Nanobody design against ribosomal protein uS15

The nanobody covered a mostly helical surface of small ribosomal subunit protein uS15 from Dehalococcoides mccartyi. Hydrophobic side chains lay there among glutamates and other polar residues, next to a loop near the target's C-terminus.

Target sequence: MDKQEKSLIINEFKKSENDTGSTEVQVALLTARIHQLTTHMIANKHDFHTKRSLLTLVGRRRRLLSYMRNNNGAGYQELIANLGLRK

Starting nanobody (VHH) sequence: EVQLVESGGGLVQPGGSLRLSCAASGFVFYIFDMSWVRQAPGKGLEWIGRIDTGGNTYYNPSLKSLVTISRDNSKNTLYLQMNSLRAEDTATYYCARGAYRSGALAYWGQGTTVTVSS

The two are predicted to dock like this:
Amino acid sequence: MDKQEKSLIINEFKKSENDTGSTEVQVALLTARIHQLTTHMIANKHDFHTKRSLLTLVGRRRRLLSYMRNNNGAGYQELIANLGLRK
Amino acid sequence: EVQLVESGGGLVQPGGSLRLSCAASGFVFYIFDMSWVRQAPGKGLEWIGRIDTGGNTYYNPSLKSLVTISRDNSKNTLYLQMNSLRAEDTATYYCARGAYRSGALAYWGQGTTVTVSS
């Protein structure tokens, strides 16, 4: 994920002008990284380093989303709707 | 800045088919849920459907048999395929995206007009 994409994501999901590390920003950045690794895995199915990284990132995102759901349920619902993660 | 530009509208005969495109820029397209909405002349907005980041689609039940939404993340493009078009499908078609903390579809294109007429 390049610097411009990271900046666009941070600016979209930051809670304040100085926010670069909130739960929302971290989930959004993980979602972009997960998508990039998934695309790579489709093209390179034997890259076990990438597969391990993908599973780690998915687990990290799940834990952050669980934290957010327990502590800010309305924010959680809005975030998953905007990132296309709702079921 | 977020930009959504619809294209592919025009005049089509009843029973015909048409594919609309929405070119997206100014945001990371592949992490967002995307929607299509239409507005017939003199009518309110009618939600058509949405597509999530995994490619799952969700449709207005009244339109489900007539439309197919797809996306191409490598081209930053959202598509709406319409089949078996009828005069009542004459409308301006918009693509739209939500915004975090807005609670609703906040970014809209200018729309593309589809006219179904013999």
């Amino acid at each position: 994920m390049d610097k411009q994409e990271k900046s666009l994501i941070i600016n979209e999901f930051k809670k304040s002008e100085n926010d670069t590390g909130s739960t929302e920003v971290q989930v959004a950045l993980l979602t972009a990284r997960i998508h990039q690794l998934t695309t790579h895995m489709i093209a390179n199915k034997h890259d076990f380093h990438t597969k391990r990284s993908l599973l780690t990132l998915v687990g990290r995102r799940r834990r952050l989303l669980s934290y957010m759901r327990n502590n800010n349920g309305a924010g959680y619902q809005e975030l998953i709707a905007n990132l296309g993660l709702r079921k | 800045e977020v930009q959504l530009v619809e294209s592919g509208g025009g005049l089509v005969q009843p029973g015909g088919s048409l594919r609309l495109s929405c070119a997206a820029s100014g945001f990371v397209f592949y992490i967002f849920d995307m929607s299509w909405v239409r507005q017939a002349p003199g009518k309110g907005l009618e939600w058509i459907g949405r597509i999530d980041t995994g490619g799952n689609t969700y449709y207005n039940p009244s339109l489900k048999s007539l439309v197919t939404i797809s996306r191409d993340n490598s081209k930053n493009t959202l598509y709406l395929q319409m089949n078996s078009l009828r005069a009542e499908d004459t409308a301006t078609y918009y693509c739209a995206r939500g915004a975090y903390r807005s609670g609703a579809l906040a970014y809209w294109g200018q729309g593309t007009t589809v006219t179904v007429s013999s």

All structures and effects on binding were computed with a model, not measured. Residues are numbered sequentially along each chain, not by an antibody scheme, and CDR1 to CDR3 are the binder's variable loops. Each step was made from the best design so far, called the reference, and compared with it.

1. Serine 102 to glycine removed a small CDR3 side chain at a position whose backbone hydrogen-bonded to target Glu78. The swap was predicted to be tolerated, and the starting design stayed the reference. Gly102 only grazed Glu78, binder Gly103 lost its backbone bond to that residue, and binder Arg50 came away from target Arg86. The contacts did not explain why these losses cost so little.

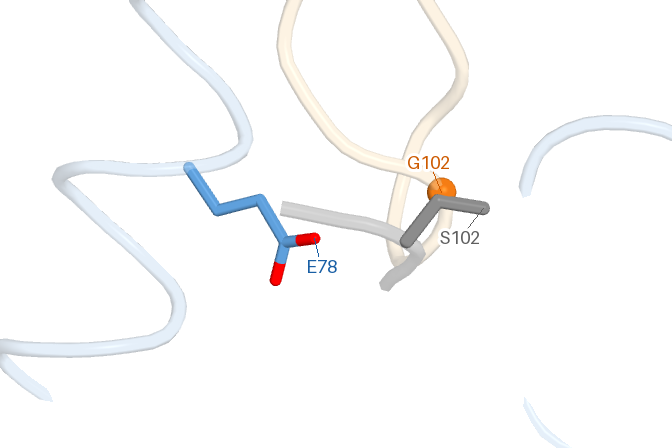
Serine 102 to glycine beside target Glu78, with the old side chain in gray, the new residue in orange and the target in blue. These views use one predicted model apiece and draw its polar contacts as dashes; a bond that most other predictions lack is treated as absent in the text.

2. Tyrosine 100 to arginine replaced a CDR3 ring that lay against target Phe13, Glu24, Glu78 and Leu79 and hydrogen-bonded to Glu24. It scored about level with the reference and was not kept. Arg100 rested on target Ala81 instead. Binder Phe32 gained contact with target Asn82, while the losses included the salt bridge from binder Asp33 to target Arg86. The rearranged contacts may have compensated for the missing ring.

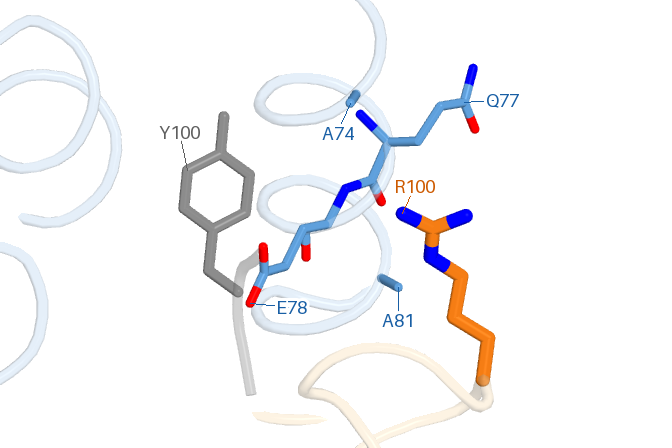
Tyrosine 100 to arginine, with the old binder laid onto the new pose, near target Ala74, Gln77, Glu78 and Ala81.

3. Aspartate 33 to alanine took away a CDR1 carboxylate that touched target Gly84 and paired with Arg86. Predicted affinity rose, and this design became the reference. Ala33 formed a backbone-to-backbone hydrogen bond with target Asn82, binder Tyr100 reached target Gly75, and binder Arg50 no longer sat near the like charge of Arg86. Backbone pairing and reduced repulsion probably outweighed the lost salt bridge.

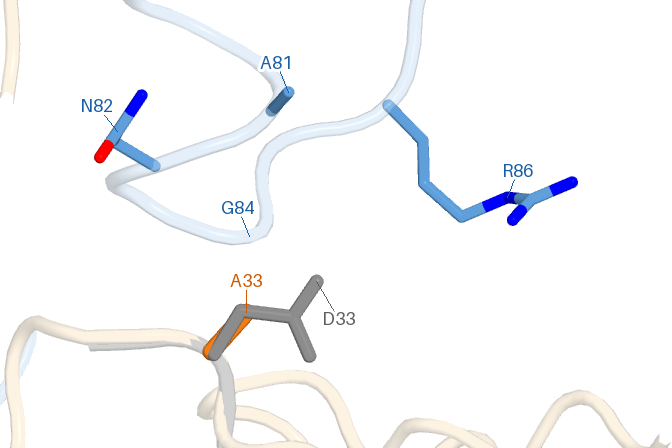
Aspartate 33 to alanine, with target Ala81, Asn82, Gly84 and Arg86.

4. Tyrosine 30 to leucine altered a CDR1 residue that hydrogen-bonded to target Glu5 and Gln36 and leaned on Ala32 and His35. The design scored far below the reference and was dropped. Leucine still met Ala32 and His35 but could not supply the hydrogen bonds, and binder Tyr100 lost touch with target Gly75. Hydrophobic contact alone seemed insufficient here.

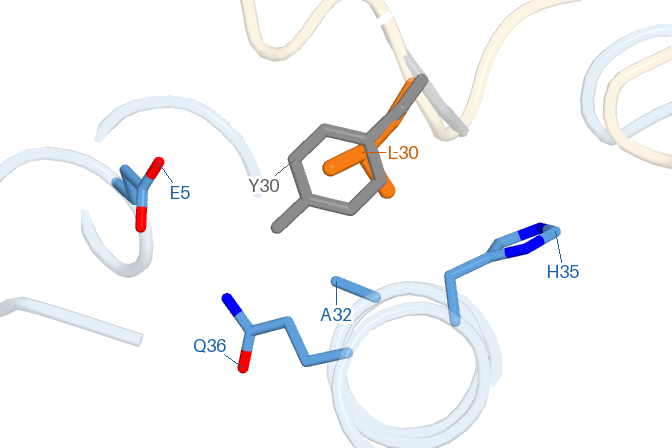
Tyrosine 30 to leucine, with target Glu5, Ala32, His35 and Gln36.

5. Phenylalanine 32 to leucine exchanged a CDR1 ring that contacted target Glu12 and Phe13. Predicted affinity hardly moved, so Phe32 stayed. Leucine held on to Phe13 and traded Glu12 for target Asn82, which suggested that a hydrophobic side chain could serve here without being aromatic.

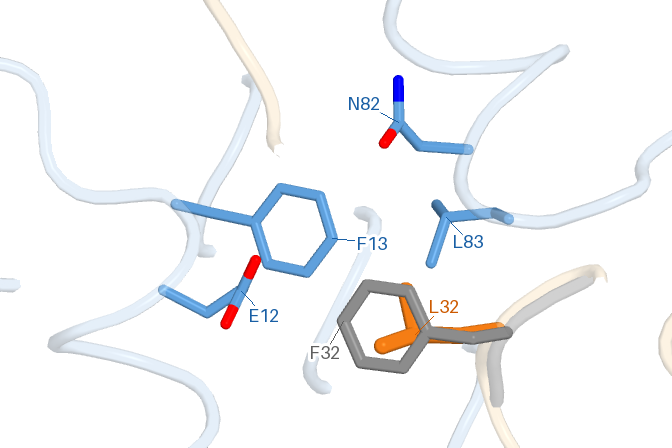
Phenylalanine 32 to leucine, with target Glu12, Phe13, Asn82 and Leu83.

6. Tyrosine 100 to phenylalanine deleted the hydroxyl through which this CDR3 residue bonded to target Glu24. The swap was predicted to be damaging and was not adopted. The ring remained against target Phe13, Glu24, Glu78 and Leu79, and its backbone bonded to Asn82, but the Glu24 bond and Gly75 contact disappeared. A ring in this site probably needed a polar tip to satisfy the nearby carboxylate, a demand that arginine had avoided by lying elsewhere.

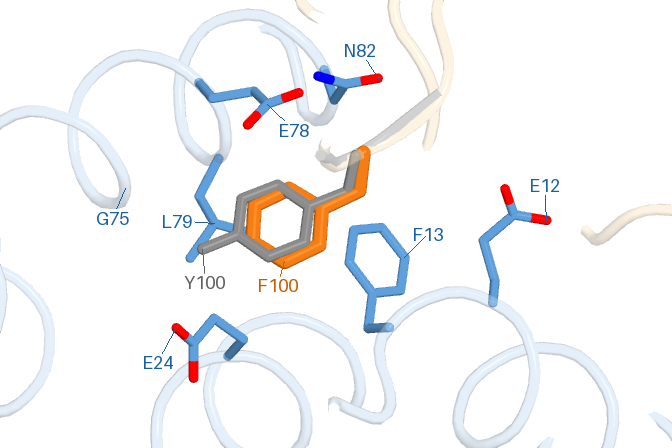
Tyrosine 100 to phenylalanine among target residues including Phe13, Glu24, Glu78 and Leu79.

7. Tyrosine 58 to tryptophan enlarged a CDR2 residue that hydrogen-bonded to target Arg86. It was expected neither to help nor to hurt, and the reference stood. Tryptophan made only glancing contact with Arg86, so the original bond appeared to contribute little.

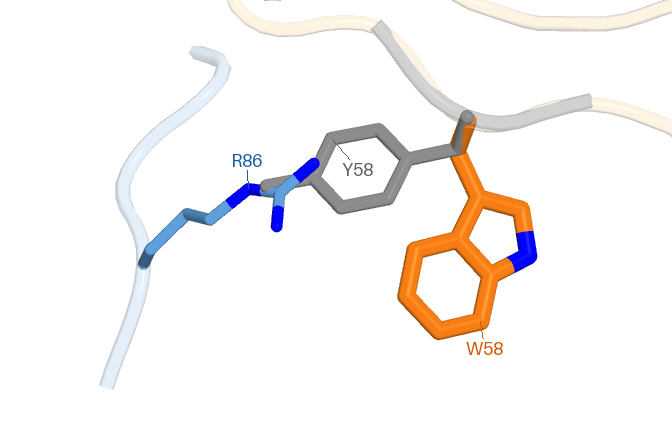
Tyrosine 58 to tryptophan beside target Arg86.

8. Arginine 101 to glycine removed a CDR3 side chain that bonded to the backbone of target Phe13 and Lys14, touched Lys15 and formed a salt bridge with Glu24. The design scored above the reference and replaced it. Gly101 retained only the position's backbone hydrogen bond to target Glu78. The contacts did not account for the gain, though glycine may have let the loop bend with less strain.

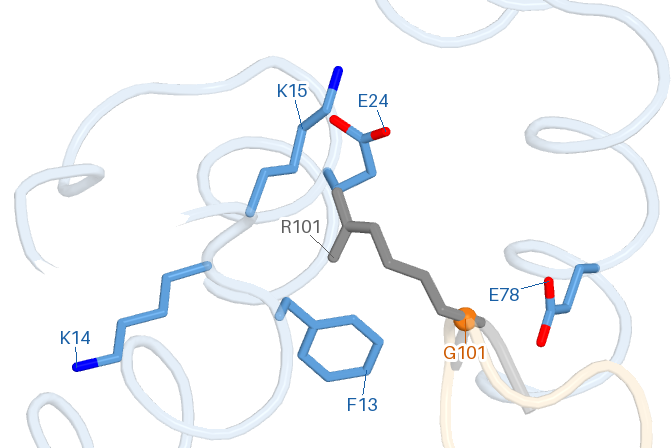
Arginine 101 to glycine, with target Phe13, Lys14, Lys15, Glu24 and Glu78.

9. Serine 102 to glycine was tried again, now next to Gly101, with the serine backbone still bonded to target Glu78. Predicted affinity fell, and Ser102 was retained. Gly102 preserved that bond, but binder Gly103 lost its own. The same loss had been harmless in step 1, so the difference may have come from a longer run of glycines making the loop too mobile.

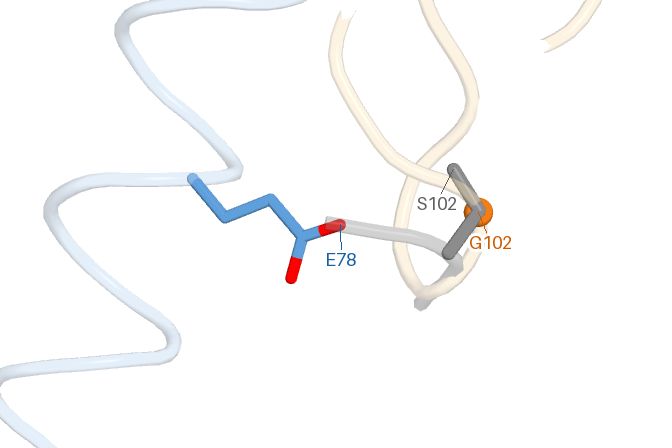
Serine 102 to glycine beside target Glu78.

10. Alanine 33 to aspartate and glycine 101 to tyrosine were made together, at binder positions whose backbones bonded to target Asn82 and Glu78, respectively. The pair was predicted to be severely damaging and was discarded. The binder shifted, and those bonds gave way to contacts from Asp33 to target Gly84 and from Tyr101 to target Ala81. Binder Asp52, Thr53 and Ala99 also lost contacts along target Asn82 to Gly84. Neither swap could be blamed individually.

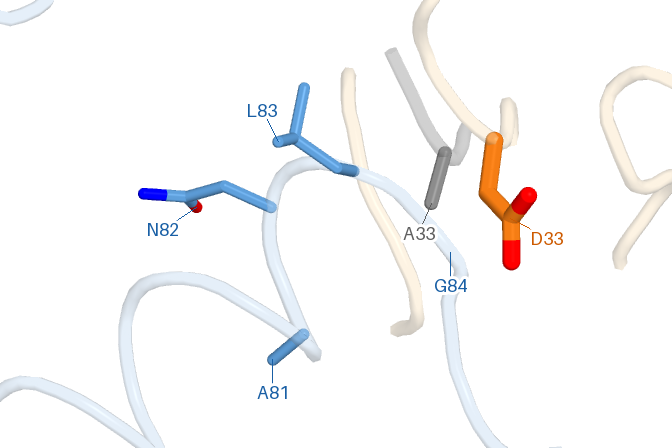
Alanine 33 to aspartate, with target Ala81, Asn82, Leu83 and Gly84.

11. Tyrosine 30 to phenylalanine removed the CDR1 hydroxyl that bonded to target Glu5 and Gln36. This scored below the reference and was set aside. The ring still lay on target Ala32 and His35, without the hydrogen bonds. The penalty was milder than that for leucine in step 4, suggesting that ring and hydroxyl each contributed.

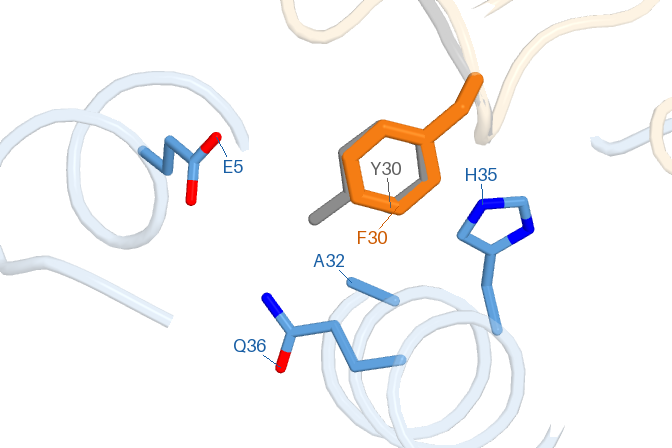
Tyrosine 30 to phenylalanine, with target Glu5, Ala32, His35 and Gln36.

12. Tyrosine 30 to leucine was repeated on the reference carrying Gly101, where the tyrosine still engaged target Glu5, Ala32, His35 and Gln36. Predicted affinity fell steeply, and Tyr30 stayed. Leucine touched only His35. The shorter, branched side chain apparently could not span this site with either version of CDR3.

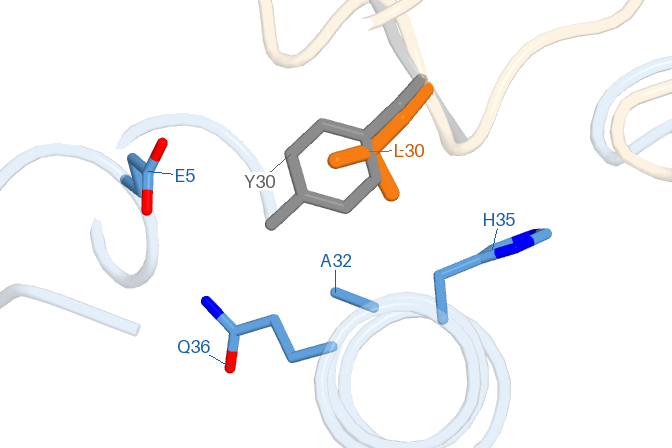
Tyrosine 30 to leucine near target Glu5, Ala32, His35 and Gln36.

13. Tyrosine 30 to lysine was combined with isoleucine 31 to leucine in CDR1. The tyrosine bonded to target Glu5 and Gln36, while the isoleucine nestled among target Ile9, Thr31, Ala32 and Leu83. The combination was expected to hurt greatly and was not kept. The binder could no longer be placed reliably, leaving no new contacts to interpret. Losing Tyr30 was a plausible cause, but the effect of Leu31 was not isolated.

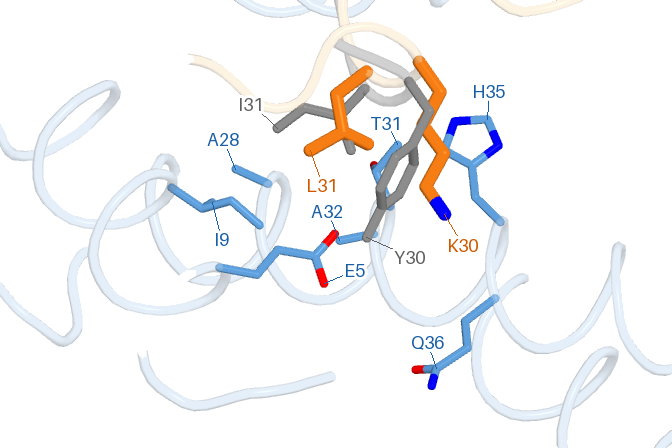
Tyrosine 30 to lysine and isoleucine 31 to leucine, with target residues including Glu5, Ile9, Ala32 and Gln36.

14. Glycine 101 to serine added a small polar side chain where the CDR3 backbone bonded to target Glu78. The design scored far below the reference, which was left unchanged. Ser101 made no lasting contact with the target, and binder Ser102 also lost its backbone bond to Glu78. Bulk alone was an unlikely cause, since arginine had supported these bonds; serine perhaps favored a different loop shape.

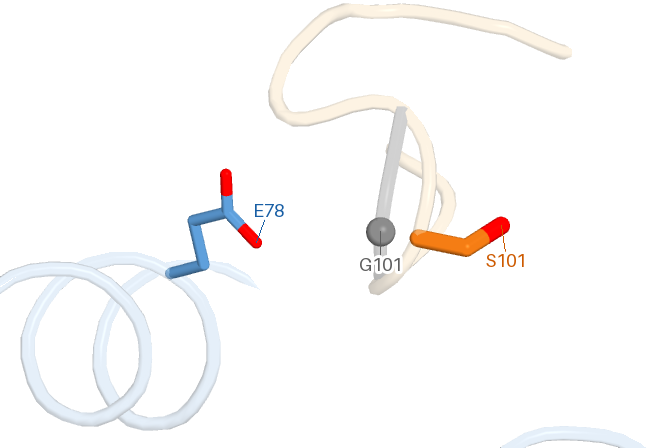
Glycine 101 to serine beside target Glu78.

15. Tyrosine 100 to isoleucine replaced the CDR3 residue that now touched target Phe13, Glu24, Met68, Gly75, Glu78 and Leu79. The swap was expected to hurt and was not carried forward. Isoleucine contacted target Phe13, Glu78, Leu79 and Asn82, but missed Met68 and Gly75 and lost the hydrogen bonds to Glu24 and Asn82. Like phenylalanine, it occupied the site without offering Glu24 a partner, which probably contributed to the decline.

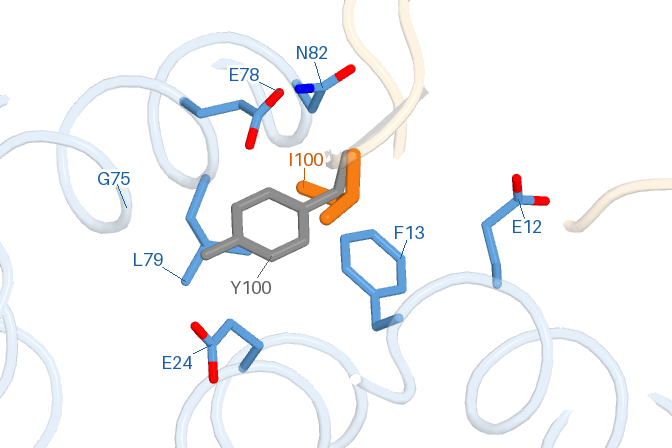
Tyrosine 100 to isoleucine among target residues including Phe13, Glu24, Leu79 and Asn82.

16. Tyrosine 100 to phenylalanine and serine 102 to glycine changed CDR3 residues that bonded to target Glu24 and Glu78, respectively. Predicted affinity fell sharply, and the reference stood. Phe100 stayed in the site without hydrogen bonds, Gly102 merely brushed Glu78, and binder Gly103 lost its bond there too. Each swap had been unfavorable alone, in steps 6 and 9, and their costs seemed to accumulate.

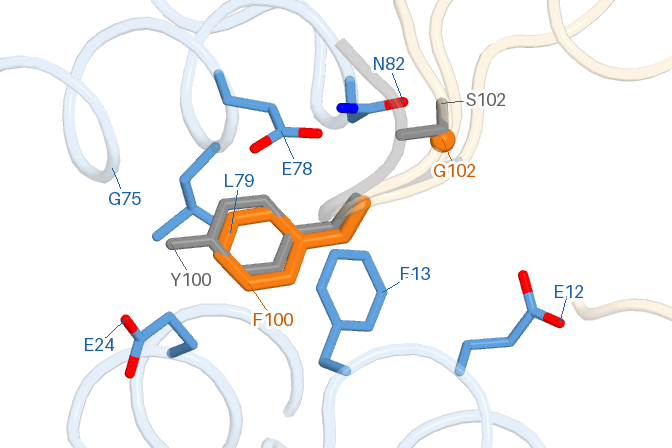
Tyrosine 100 to phenylalanine and serine 102 to glycine, with target residues including Phe13, Glu24 and Glu78.

17. Valine 28 to lysine put a positive charge at a CDR1 position that rested against target Glu5, Leu8 and Ile9. It was predicted to be highly damaging, so Val28 remained. No dependable binding orientation emerged. Despite the nearby glutamate, a long, charged side chain probably suited the hydrophobic patch of Leu8 and Ile9 poorly.

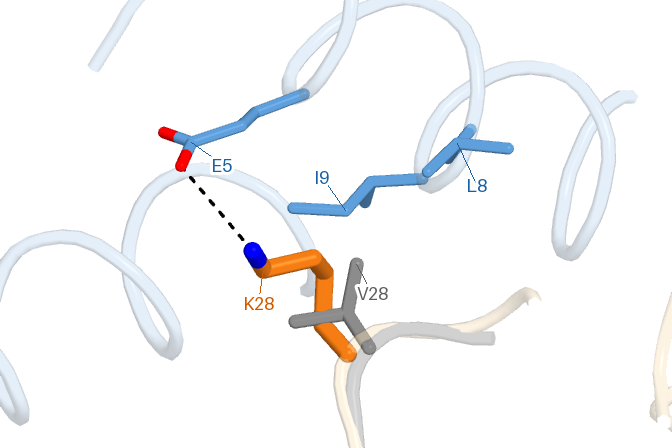
Valine 28 to lysine, with target Glu5, Leu8 and Ile9.

18. Alanine 104 to glycine and alanine 106 to glycine trimmed CDR3 residues that had no persistent contact with the target. The pair was predicted to be advantageous and entered the reference. Gly104 just grazed target Glu78 and Gly106 stayed out of contact, but binder Tyr100 gained a hydrogen bond to the backbone of target Gly75. Added backbone freedom may have seated the tyrosine better, although neither swap was tested alone.

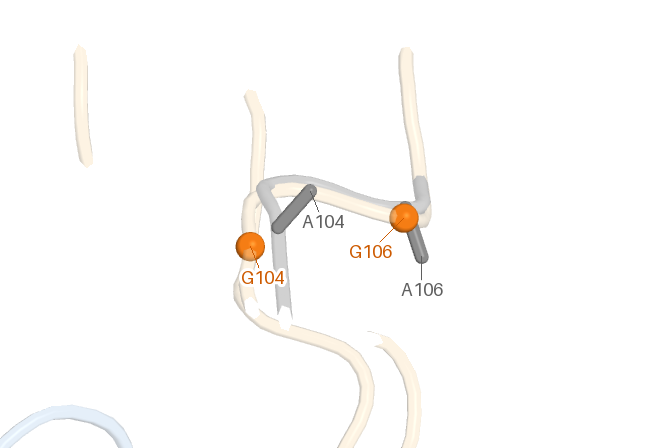
Alanine 104 to glycine and alanine 106 to glycine, with no target residue close enough to be drawn.

19. Tyrosine 58 to alanine removed the CDR2 ring whose hydroxyl bonded to target Arg86. The swap was predicted to be tolerated but did not displace the reference. Ala58 had no stable contact with the target. Together with step 7, this suggested that the bond to Arg86 was dispensable.

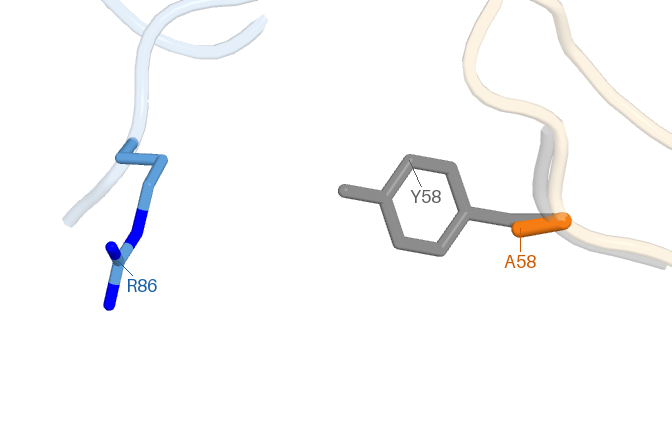
Tyrosine 58 to alanine beside target Arg86.

The best design was the reference from step 18, which carried aspartate 33 to alanine, arginine 101 to glycine, alanine 104 to glycine and alanine 106 to glycine. It scored far above the starting design, and its interface was predicted with confidence.

Final sequence: EVQLVESGGGLVQPGGSLRLSCAASGFVFYIFAMSWVRQAPGKGLEWIGRIDTGGNTYYNPSLKSLVTISRDNSKNTLYLQMNSLRAEDTATYYCARGAYGSGGLGYWGQGTTVTVSS

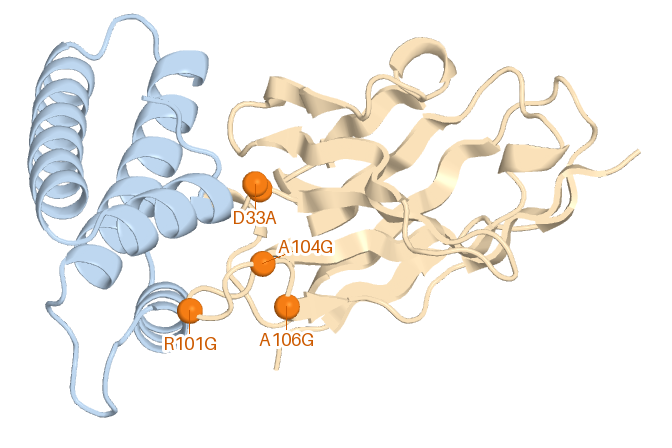
The whole final complex, with the target in pale blue, the binder in pale orange and the side chains that differ from the start as orange spheres.

The predictions favored an interface carried by CDR1 and CDR3, each anchored by a tyrosine. Binder Tyr30 laid its ring on target Ala32 and His35 and offered its hydroxyl to Glu5 and Gln36. Binder Tyr100 lay against target Phe13 and Leu79 while bonding to Glu24, although arginine was tolerated there in the starting design. Hydrophobic residues at binder positions 28, 31 and 32 covered the surface around target Ile9 and Phe13. Of these, position 32 also accepted leucine, and position 31 was never varied alone. In CDR2, position 58 accepted both a large and a small side chain.

The predictions also favored small residues where the binder's backbone approached the target: alanine at 33 against target Asn82, and glycine at 101 with serine at 102 against target Glu78, supported by the glycine pair at 104 and 106. They argued against lysine at 28, nonpolar replacements for either anchoring tyrosine, serine at 101, and glycine at 102 once 101 was glycine. Although this surface carried many charges, backbone fit appeared to matter more to predicted affinity than the salt bridges at binder positions 33 and 101.